# Antibody Fv design against a TusA family sulfurtransferase

A phenylalanine on one of the target's helices sits where loops from both antibody chains meet. The target is a sulfurtransferase TusA family protein, possibly one domain of it. All structures and outcomes here come from computational prediction, and none has been tested experimentally.

Target sequence: MTSSSPSSSPPTSSSPGDELDIRGEVCPFTFVRTKLALESLPMGSVLRVITDHEPASRNIPRSATEWGQEVVAVAPLSPGIWAIDLRKRVR

Starting Fv: VH: QVQLLQGGAGLLKPSETLSLTCAVYGGSISDYLLSWIRQPPGKGLEWIGEIHHRGNTNYNPSLESRISISVDTSKNQVFLRVRFVTAADTAVYFCSGLNPQSRRSFAMSIWGQGTMVTVSS VL: DIVMTQSPLSLPVTPGEPASISCRSSQSLVRGAGISFLVWYLQKPGQAPHLLIYLVSYRFSGVPGRFSGSGSGTDFTLKISRVEVEDVGVYYCMQDGYEVITFGQGTKLEIK

Predicted starting complex, target first:
Amino acid sequence: MTSSSPSSSPPTSSSPGDELDIRGEVCPFTFVRTKLALESLPMGSVLRVITDHEPASRNIPRSATEWGQEVVAVAPLSPGIWAIDLRKRVR
Amino acid sequence: QVQLLQGGAGLLKPSETLSLTCAVYGGSISDYLLSWIRQPPGKGLEWIGEIHHRGNTNYNPSLESRISISVDTSKNQVFLRVRFVTAADTAVYFCSGLNPQSRRSFAMSIWGQGTMVTVSS
Amino acid sequence: DIVMTQSPLSLPVTPGEPASISCRSSQSLVRGAGISFLVWYLQKPGQAPHLLIYLVSYRFSGVPGRFSGSGSGTDFTLKISRVEVEDVGVYYCMQDGYEVITFGQGTKLEIK
Repeated sequence: MTSSSPSSSPPTSSSPGDELDIRGEVCPFTFVRTKLALESLPMGSVLRVITDHEPASRNIPRSATEWGQEVVAVAPLSPGIWAIDLRKRVR
Repeated sequence: QVQLLQGGAGLLKPSETLSLTCAVYGGSISDYLLSWIRQPPGKGLEWIGEIHHRGNTNYNPSLESRISISVDTSKNQVFLRVRFVTAADTAVYFCSGLNPQSRRSFAMSIWGQGTMVTVSS
Repeated sequence: DIVMTQSPLSLPVTPGEPASISCRSSQSLVRGAGISFLVWYLQKPGQAPHLLIYLVSYRFSGVPGRFSGSGSGTDFTLKISRVEVEDVGVYYCMQDGYEVITFGQGTKLEIK
């Protein structure tokens, strides 16, 4: 059995809006803010979402996939904090 | 407090190009997704399109062939151009803004006061 | 495009009485997380629209508690528990769950 370890590398983005800090948010606002932020970016951009809400680490990737976007990585950054990297594939 | 201030010519002849401006005061255009919306006299609202400060756009398909939306980040301004106008383009034109990073709003919450555009014969 | 259909289109009301406005979308406005992307605006006479309610039921800052929104999926309602004179204007529903934003036709609320 192989397991995929999400990357914990910091993002290399230099543009405002390529990282979204939603710590303190709970579902469903975690996804709502993610959707708004990703919609505002150019096609092919990667958005890093930072959350301290554990259900969001599962719900955001699922909802993003259903929406048609690409989940690049999901990784813990520290205890109780996750990074979710999403690539914009649809408008 | 962020404000949207609109400018541009409001009286046109058919076939001319409509050009409007929307300036952001009290904040940075890089924080906003900016939209253009129009309202013909006595009628409802029609979304024209939106632009991100990096220049990516999303247009209403019904208007896409005639419109362009652009941004000048150094002037903190967004522009709308509508080519080959007709009487059907007579409307009040609004710009509006959404801050995708905001915890206080999840919809367009700042609006310019509108610019009346009349296309005469 | 998602068609947004409001009813009624004209709503004369006596101050102090309730008002209710219906909005129906041609497709579900649920775009993940089980929440519908439905917004209400009020355009008072001579003004730009201003935000009342987002995500079906959340009042924007400064909006009086007499305004409430409900619904899900394709059917939505805005209610005003007791209409005040300053509530006159045109109410629009809007969806922002899809790439092309669309508005309802508007409901003109006026004092009879």

Numbering runs sequentially along each chain. Antibody residues carry VH or VL, and unmarked residues belong to the target. At the start, VH Phe106, VL Leu55 and VL Tyr58 gather around that phenylalanine, Phe29. Each round mutates the reference, the best design so far, and is compared with it.

Round 1. VL G97I, in CDR-L3, is predicted to be neutral and is not kept. The glycine's backbone hydrogen-bonds to Lys35, whereas the isoleucine only grazes Lys35 and Glu39. VL Arg31 gains packing on Phe31 and Trp67 while VL Ala33 loses Phe31 and Ser63, so the changes may cancel.

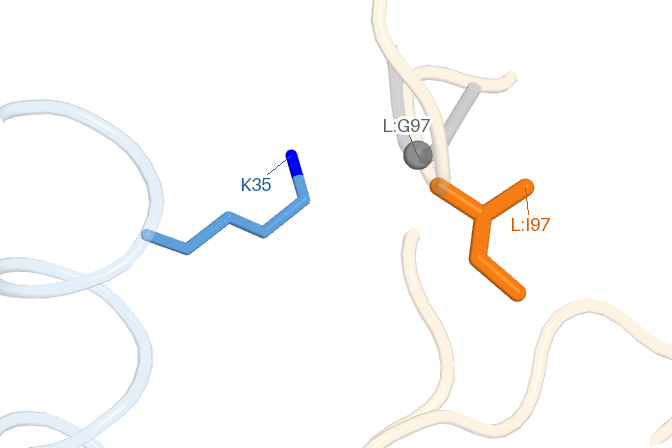
VL G97I near Lys35, with the old side chain gray, the new one orange and target residues blue. Dashes in these pictures mark polar contacts in a single prediction; the text counts only contacts that most of the models share.

Round 2. With VH P100I and VL I35F, computed binding goes down sharply, and the reference stays. VH Pro100 in CDR-H3 packs on Ala37, and VL Ile35 in CDR-L1 on Pro28 and Val32. The mutant has no reliable pose from which to read new contacts. Losing proline's constraint on the loop or crowding the helix with a ring could each be responsible.

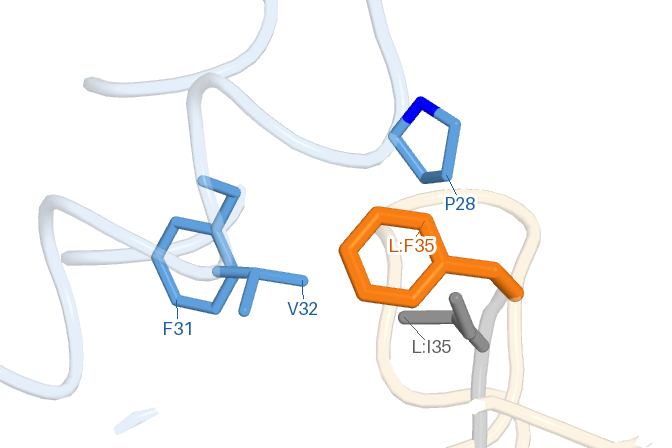
VL I35F with Pro28, Phe31 and Val32.

Round 3. VL G32I, in CDR-L1, scores level with the reference and is set aside. Where glycine just brushes Phe31 and Ser63, isoleucine packs on Phe31 and Trp67. However, VL Arg31 leaves Lys35 and VL Ala33 loses its hydrogen bond to Ser63, which may offset the added nonpolar contact.

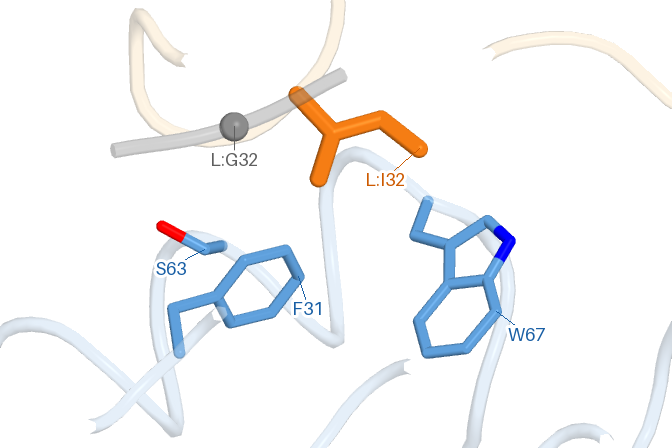
VL G32I with Phe31, Ser63 and Trp67.

Round 4. VH S102Y, in CDR-H3, is predicted to be beneficial and becomes the reference. Serine only skims Arg33, and tyrosine has no lasting target contact. Elsewhere, VH Asn56 shifts its packing from Pro42 to Ser40, and VH Arg103 loses a hydrogen bond to the Arg23 backbone. The contacts do not explain the gain, though an effect on loop shape is possible.

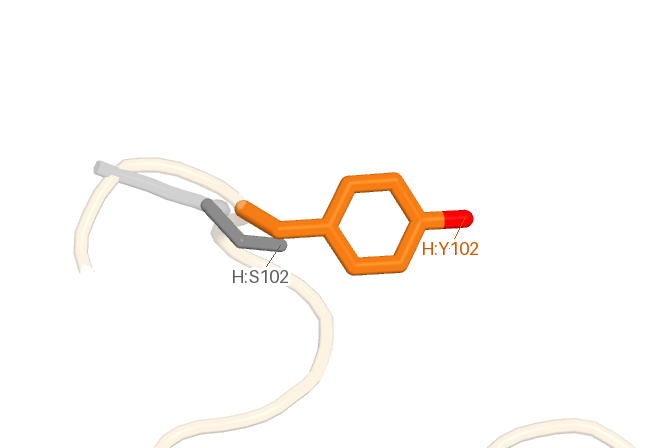
VH S102Y, with the old binder laid onto the new pose and no target residue near enough to draw.

Round 5. VH F106D ranks far worse and is dropped. The CDR-H3 phenylalanine lies against Phe29, Val32 and Arg33. Aspartate holds none of these, and the pose shifts. A short, charged side chain is costly to bury and probably cannot replace a ring on this largely nonpolar surface, even with an arginine nearby.

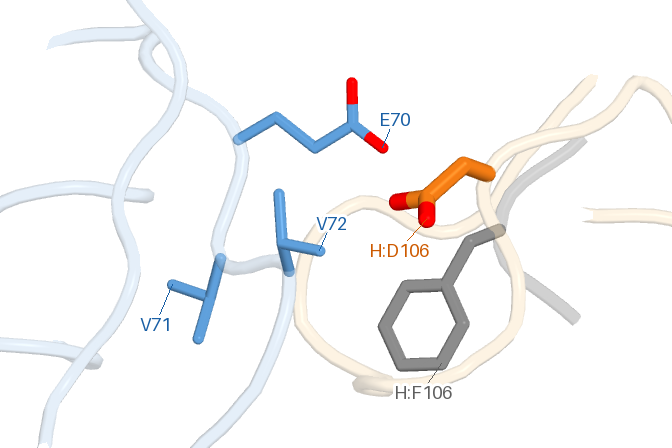
VH F106D, with the old binder laid onto the new pose and Glu70, Val71 and Val72 drawn.

Round 6. Together, VH R54P, VH F106P and VL I35L lower computed binding greatly, and none is retained. The CDR-H2 salt bridge from VH Arg54 to Asp18 disappears, as does the packing of VH Phe106, and neither proline engages the target. The Fv docks differently, with VL Leu35 on Pro42 where isoleucine met Pro28. Round 5 suggests that losing the ring could suffice, but the mutations are not separated here.

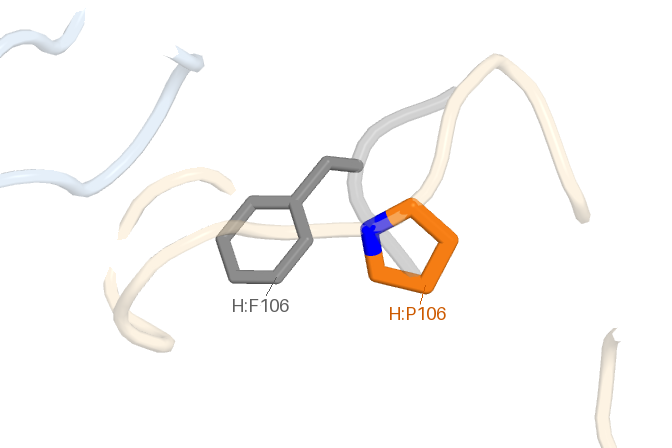
VH F106P, with the old binder laid onto the new pose and no target residue near enough to draw.

Round 7. VH R103N with VL R31L leaves computed binding about the same, so the reference holds. In CDR-H3, asparagine gives up arginine's light touch on Glu25 and Phe29. In CDR-L1, leucine keeps arginine's packing on Lys35 and adds Phe31 and Trp67. A loss at one position could be hiding a gain at the other, or both could be neutral.

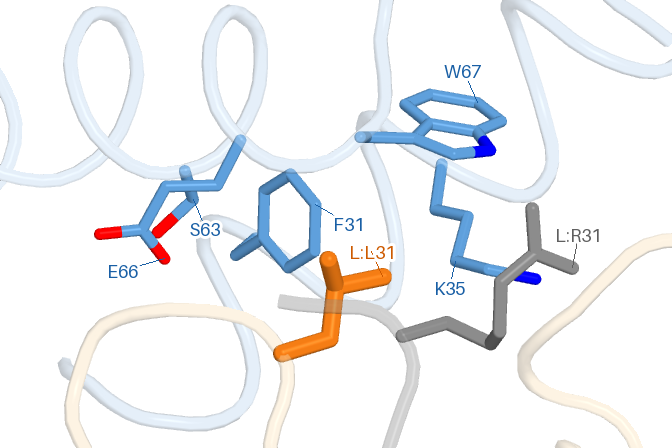
VL R31L with Phe31, Lys35, Ser63, Glu66 and Trp67.

Round 8. VL R31L with VL G97I scores far above the reference and replaces it. VL Leu31 extends the old Lys35 contact to Phe31, Glu66 and Trp67, and VL Gly32 gains a backbone hydrogen bond to Glu66. Unlike in round 1, VL Ile97 preserves the backbone bond to Lys35. Leucine plausibly suits the aromatic patch and removes a positive charge beside the lysine. Each mutation has already appeared in a neutral round, so the gain may need both, or may depend on the accompanying VH residues.

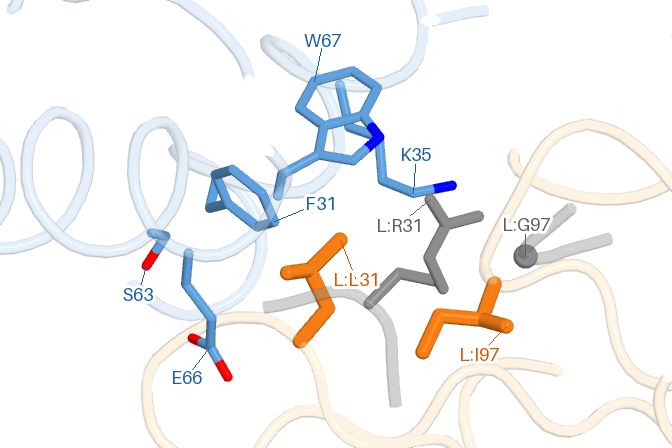
VL R31L and VL G97I with Phe31, Lys35, Ser63, Glu66 and Trp67.

Round 9. For VL E99Q, in CDR-L3, the prediction is neutral, and glutamate stays. Both side chains pack on Arg91, while VH Arg54 loses contact with Pro42 in the mutant. In this design, the negative charge appears dispensable when side-chain length is preserved.

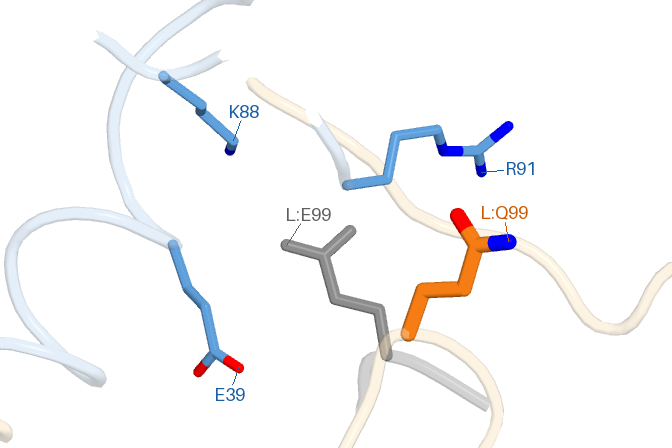
VL E99Q with Glu39, Lys88 and Arg91.

Round 10. VL Y58P with VL Y98F is predicted to be deleterious and is not adopted. Proline in CDR-L2 forfeits tyrosine's packing on Phe29. In CDR-L3, phenylalanine rests on Trp67 just as tyrosine does. The lost ring is the more visible change, but the missing hydroxyl at VL position 98 could also matter.

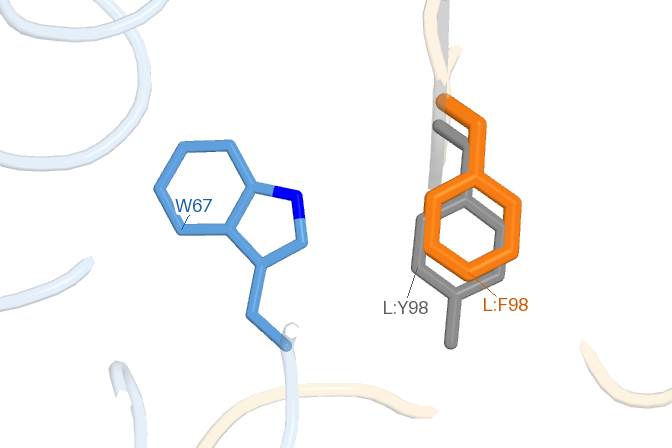
VL Y98F with Trp67.

Round 11. Computed binding goes up with VH L98R, VL Y54V and VL Y58P, and all three enter the reference. VH Arg98 in CDR-H3 just reaches Leu36, where leucine had no stable target contact. Framework VL Val54 loses a faint contact with Phe29, and VL Pro58 again gives up packing there. Meanwhile, VH Asn56 settles on Leu41 and Pro42, and VH Asn58 hydrogen-bonds to the Glu39 backbone. Better seating of CDR-H2 may explain the gain, though no single mutation can be credited. VL Tyr58 is evidently not essential in this combination.

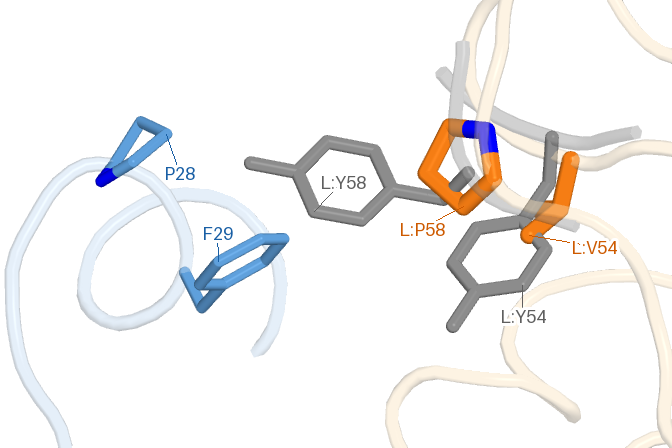
VL Y58P and VL Y54V with Pro28 and Phe29.

Round 12. The combination of VH N58Y, VL I35V and VL F60Y scores far below the reference and is discarded. VH Tyr58 trades the Glu39 backbone bond for a hydrogen bond to Lys88 and packing on Lys88 and Arg91. VL Glu99 loses both its Lys88 salt bridge and its Glu39 packing, perhaps through competition with the ring. VL Val35 still meets Pro28 and Val32 with a smaller side chain, and VL position 60 in CDR-L2 stays off the target. The cause is not isolated.

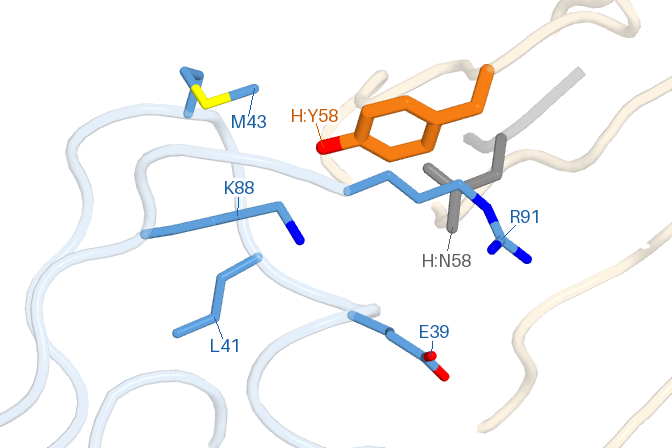
VH N58Y with Glu39, Leu41, Met43, Lys88 and Arg91.

Round 13. VH Y102S, VL L31R and VL I35V are predicted to be strongly deleterious together, and the reference is unchanged. VH Ser102 grazes Arg33 again, and VL Val35 keeps isoleucine's partners. VL Arg31 forms a salt bridge with Glu39, but loses Glu66 and brings its charge close to Lys35. VL Tyr98 also leaves Trp67, and VH Phe106 leaves Leu36. The result agrees with rounds 4 and 8, which it partly undoes, although the valine may contribute.

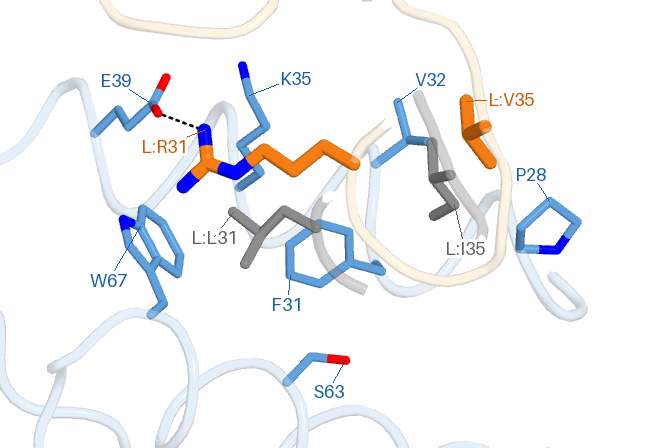
VL L31R and VL I35V with Pro28, Phe31, Val32, Lys35, Glu39, Ser63 and Trp67.

Round 14. A design with VH N58Y, VL L31N and VL I35F ranks much worse and is not carried forward. VL Asn31 exchanges leucine's broad packing for a hydrogen bond to Ser63, and VL Phe35 moves off Val32 to touch Cys27 and Pro28. VH Tyr58 keeps the Glu39 backbone bond and reaches Lys88 and Arg91, but VH Asn56 leaves Leu41 and Pro42, and VL Ile97 loses its bond to Lys35. The new polar contacts seem a poor trade for the lost packing.

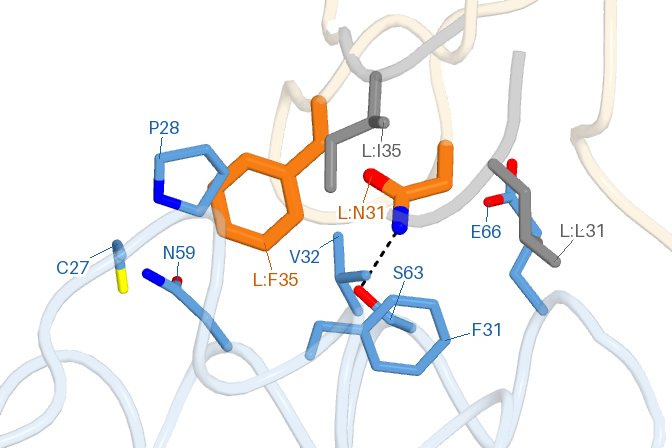
VL L31N and VL I35F with Cys27, Pro28, Phe31, Val32, Asn59, Ser63 and Glu66.

Round 15. VL L31M, VL D96E and VL E99D send computed binding steeply down, so all are left out. Methionine keeps Phe31, Lys35 and Trp67 but misses Glu66. VL Glu96 in CDR-L3 retains aspartate's backbone bond to Lys35. The shorter VL Asp99 still pairs with Arg91 but no longer reaches Lys88 or Glu39, and VL Tyr98 comes off Trp67. These chemically mild changes may add up because fit here depends on length and shape.

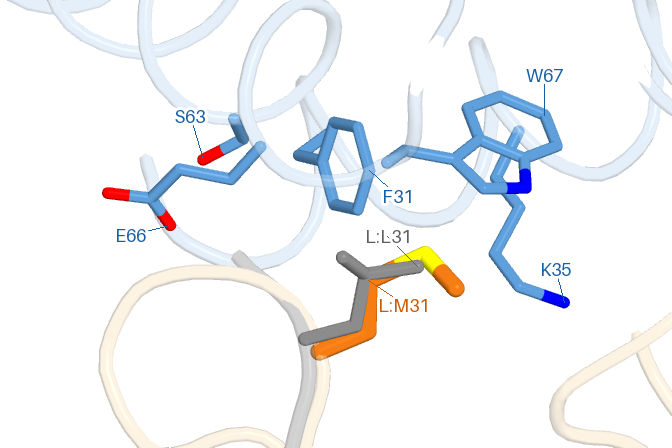
VL L31M with Phe31, Lys35, Ser63, Glu66 and Trp67.

Round 16. VH R54N ranks alongside the reference, which is retained. Arginine hydrogen-bonds to Ser15, while asparagine bonds to the Ser40 backbone instead. One polar contact at the edge of the site seems to serve about as well as another.

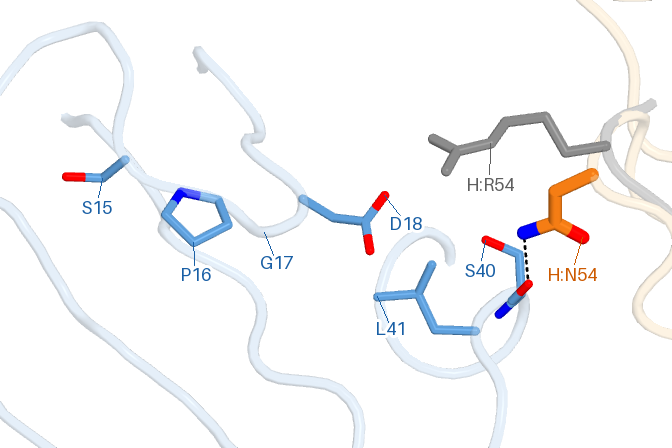
VH R54N with Ser15, Pro16, Gly17, Asp18, Ser40 and Leu41.

The best design is the reference from round 11, carrying VH L98R and S102Y with VL R31L, Y54V, Y58P and G97I. It scores far above the start, and its interface is predicted with confidence.

Final Fv: VH: QVQLLQGGAGLLKPSETLSLTCAVYGGSISDYLLSWIRQPPGKGLEWIGEIHHRGNTNYNPSLESRISISVDTSKNQVFLRVRFVTAADTAVYFCSGRNPQYRRSFAMSIWGQGTMVTVSS VL: DIVMTQSPLSLPVTPGEPASISCRSSQSLVLGAGISFLVWYLQKPGQAPHLLIVLVSPRFSGVPGRFSGSGSGTDFTLKISRVEVEDVGVYYCMQDIYEVITFGQGTKLEIK

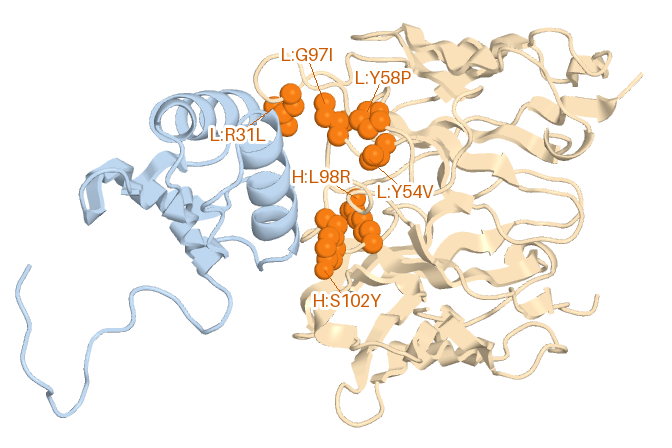
The whole final complex, with the target pale blue, the binder pale orange and side chains that differ from the start as orange spheres.

The predictions favor nonpolar cover for the helix face formed by Pro28, Phe29, Val32 and Leu36. The clearest case is the aromatic ring of VH Phe106, supported by VL Ile35, VL Phe37 and VL Leu55. Against Phe31, Lys35 and Trp67, they favor leucine at VL position 31 together with VL Ile97, while VL Tyr98 rests on Trp67. They also favor VH Tyr102, though it makes no steady target contact.

Around this core, the preferred design offers Lys35 backbone hydrogen bonds from VL positions 96 and 97. It places small polar side chains, VH Asn56 and VH Asn58, along the stretch from Glu39 to Pro42, and a long polar one at VL position 99 near Lys88 and Arg91. VH position 54 accepts either arginine or asparagine.

Above all, the predictions argue against replacing the ring at VH position 106 with aspartate. They also disfavor every design with proline there, with a substitute for VL Ile35, with a change away from VL Leu31, with tyrosine at VH position 58 or with aspartate at VL position 99. Those changes always come with others, so each is a caution whose individual cost is unknown.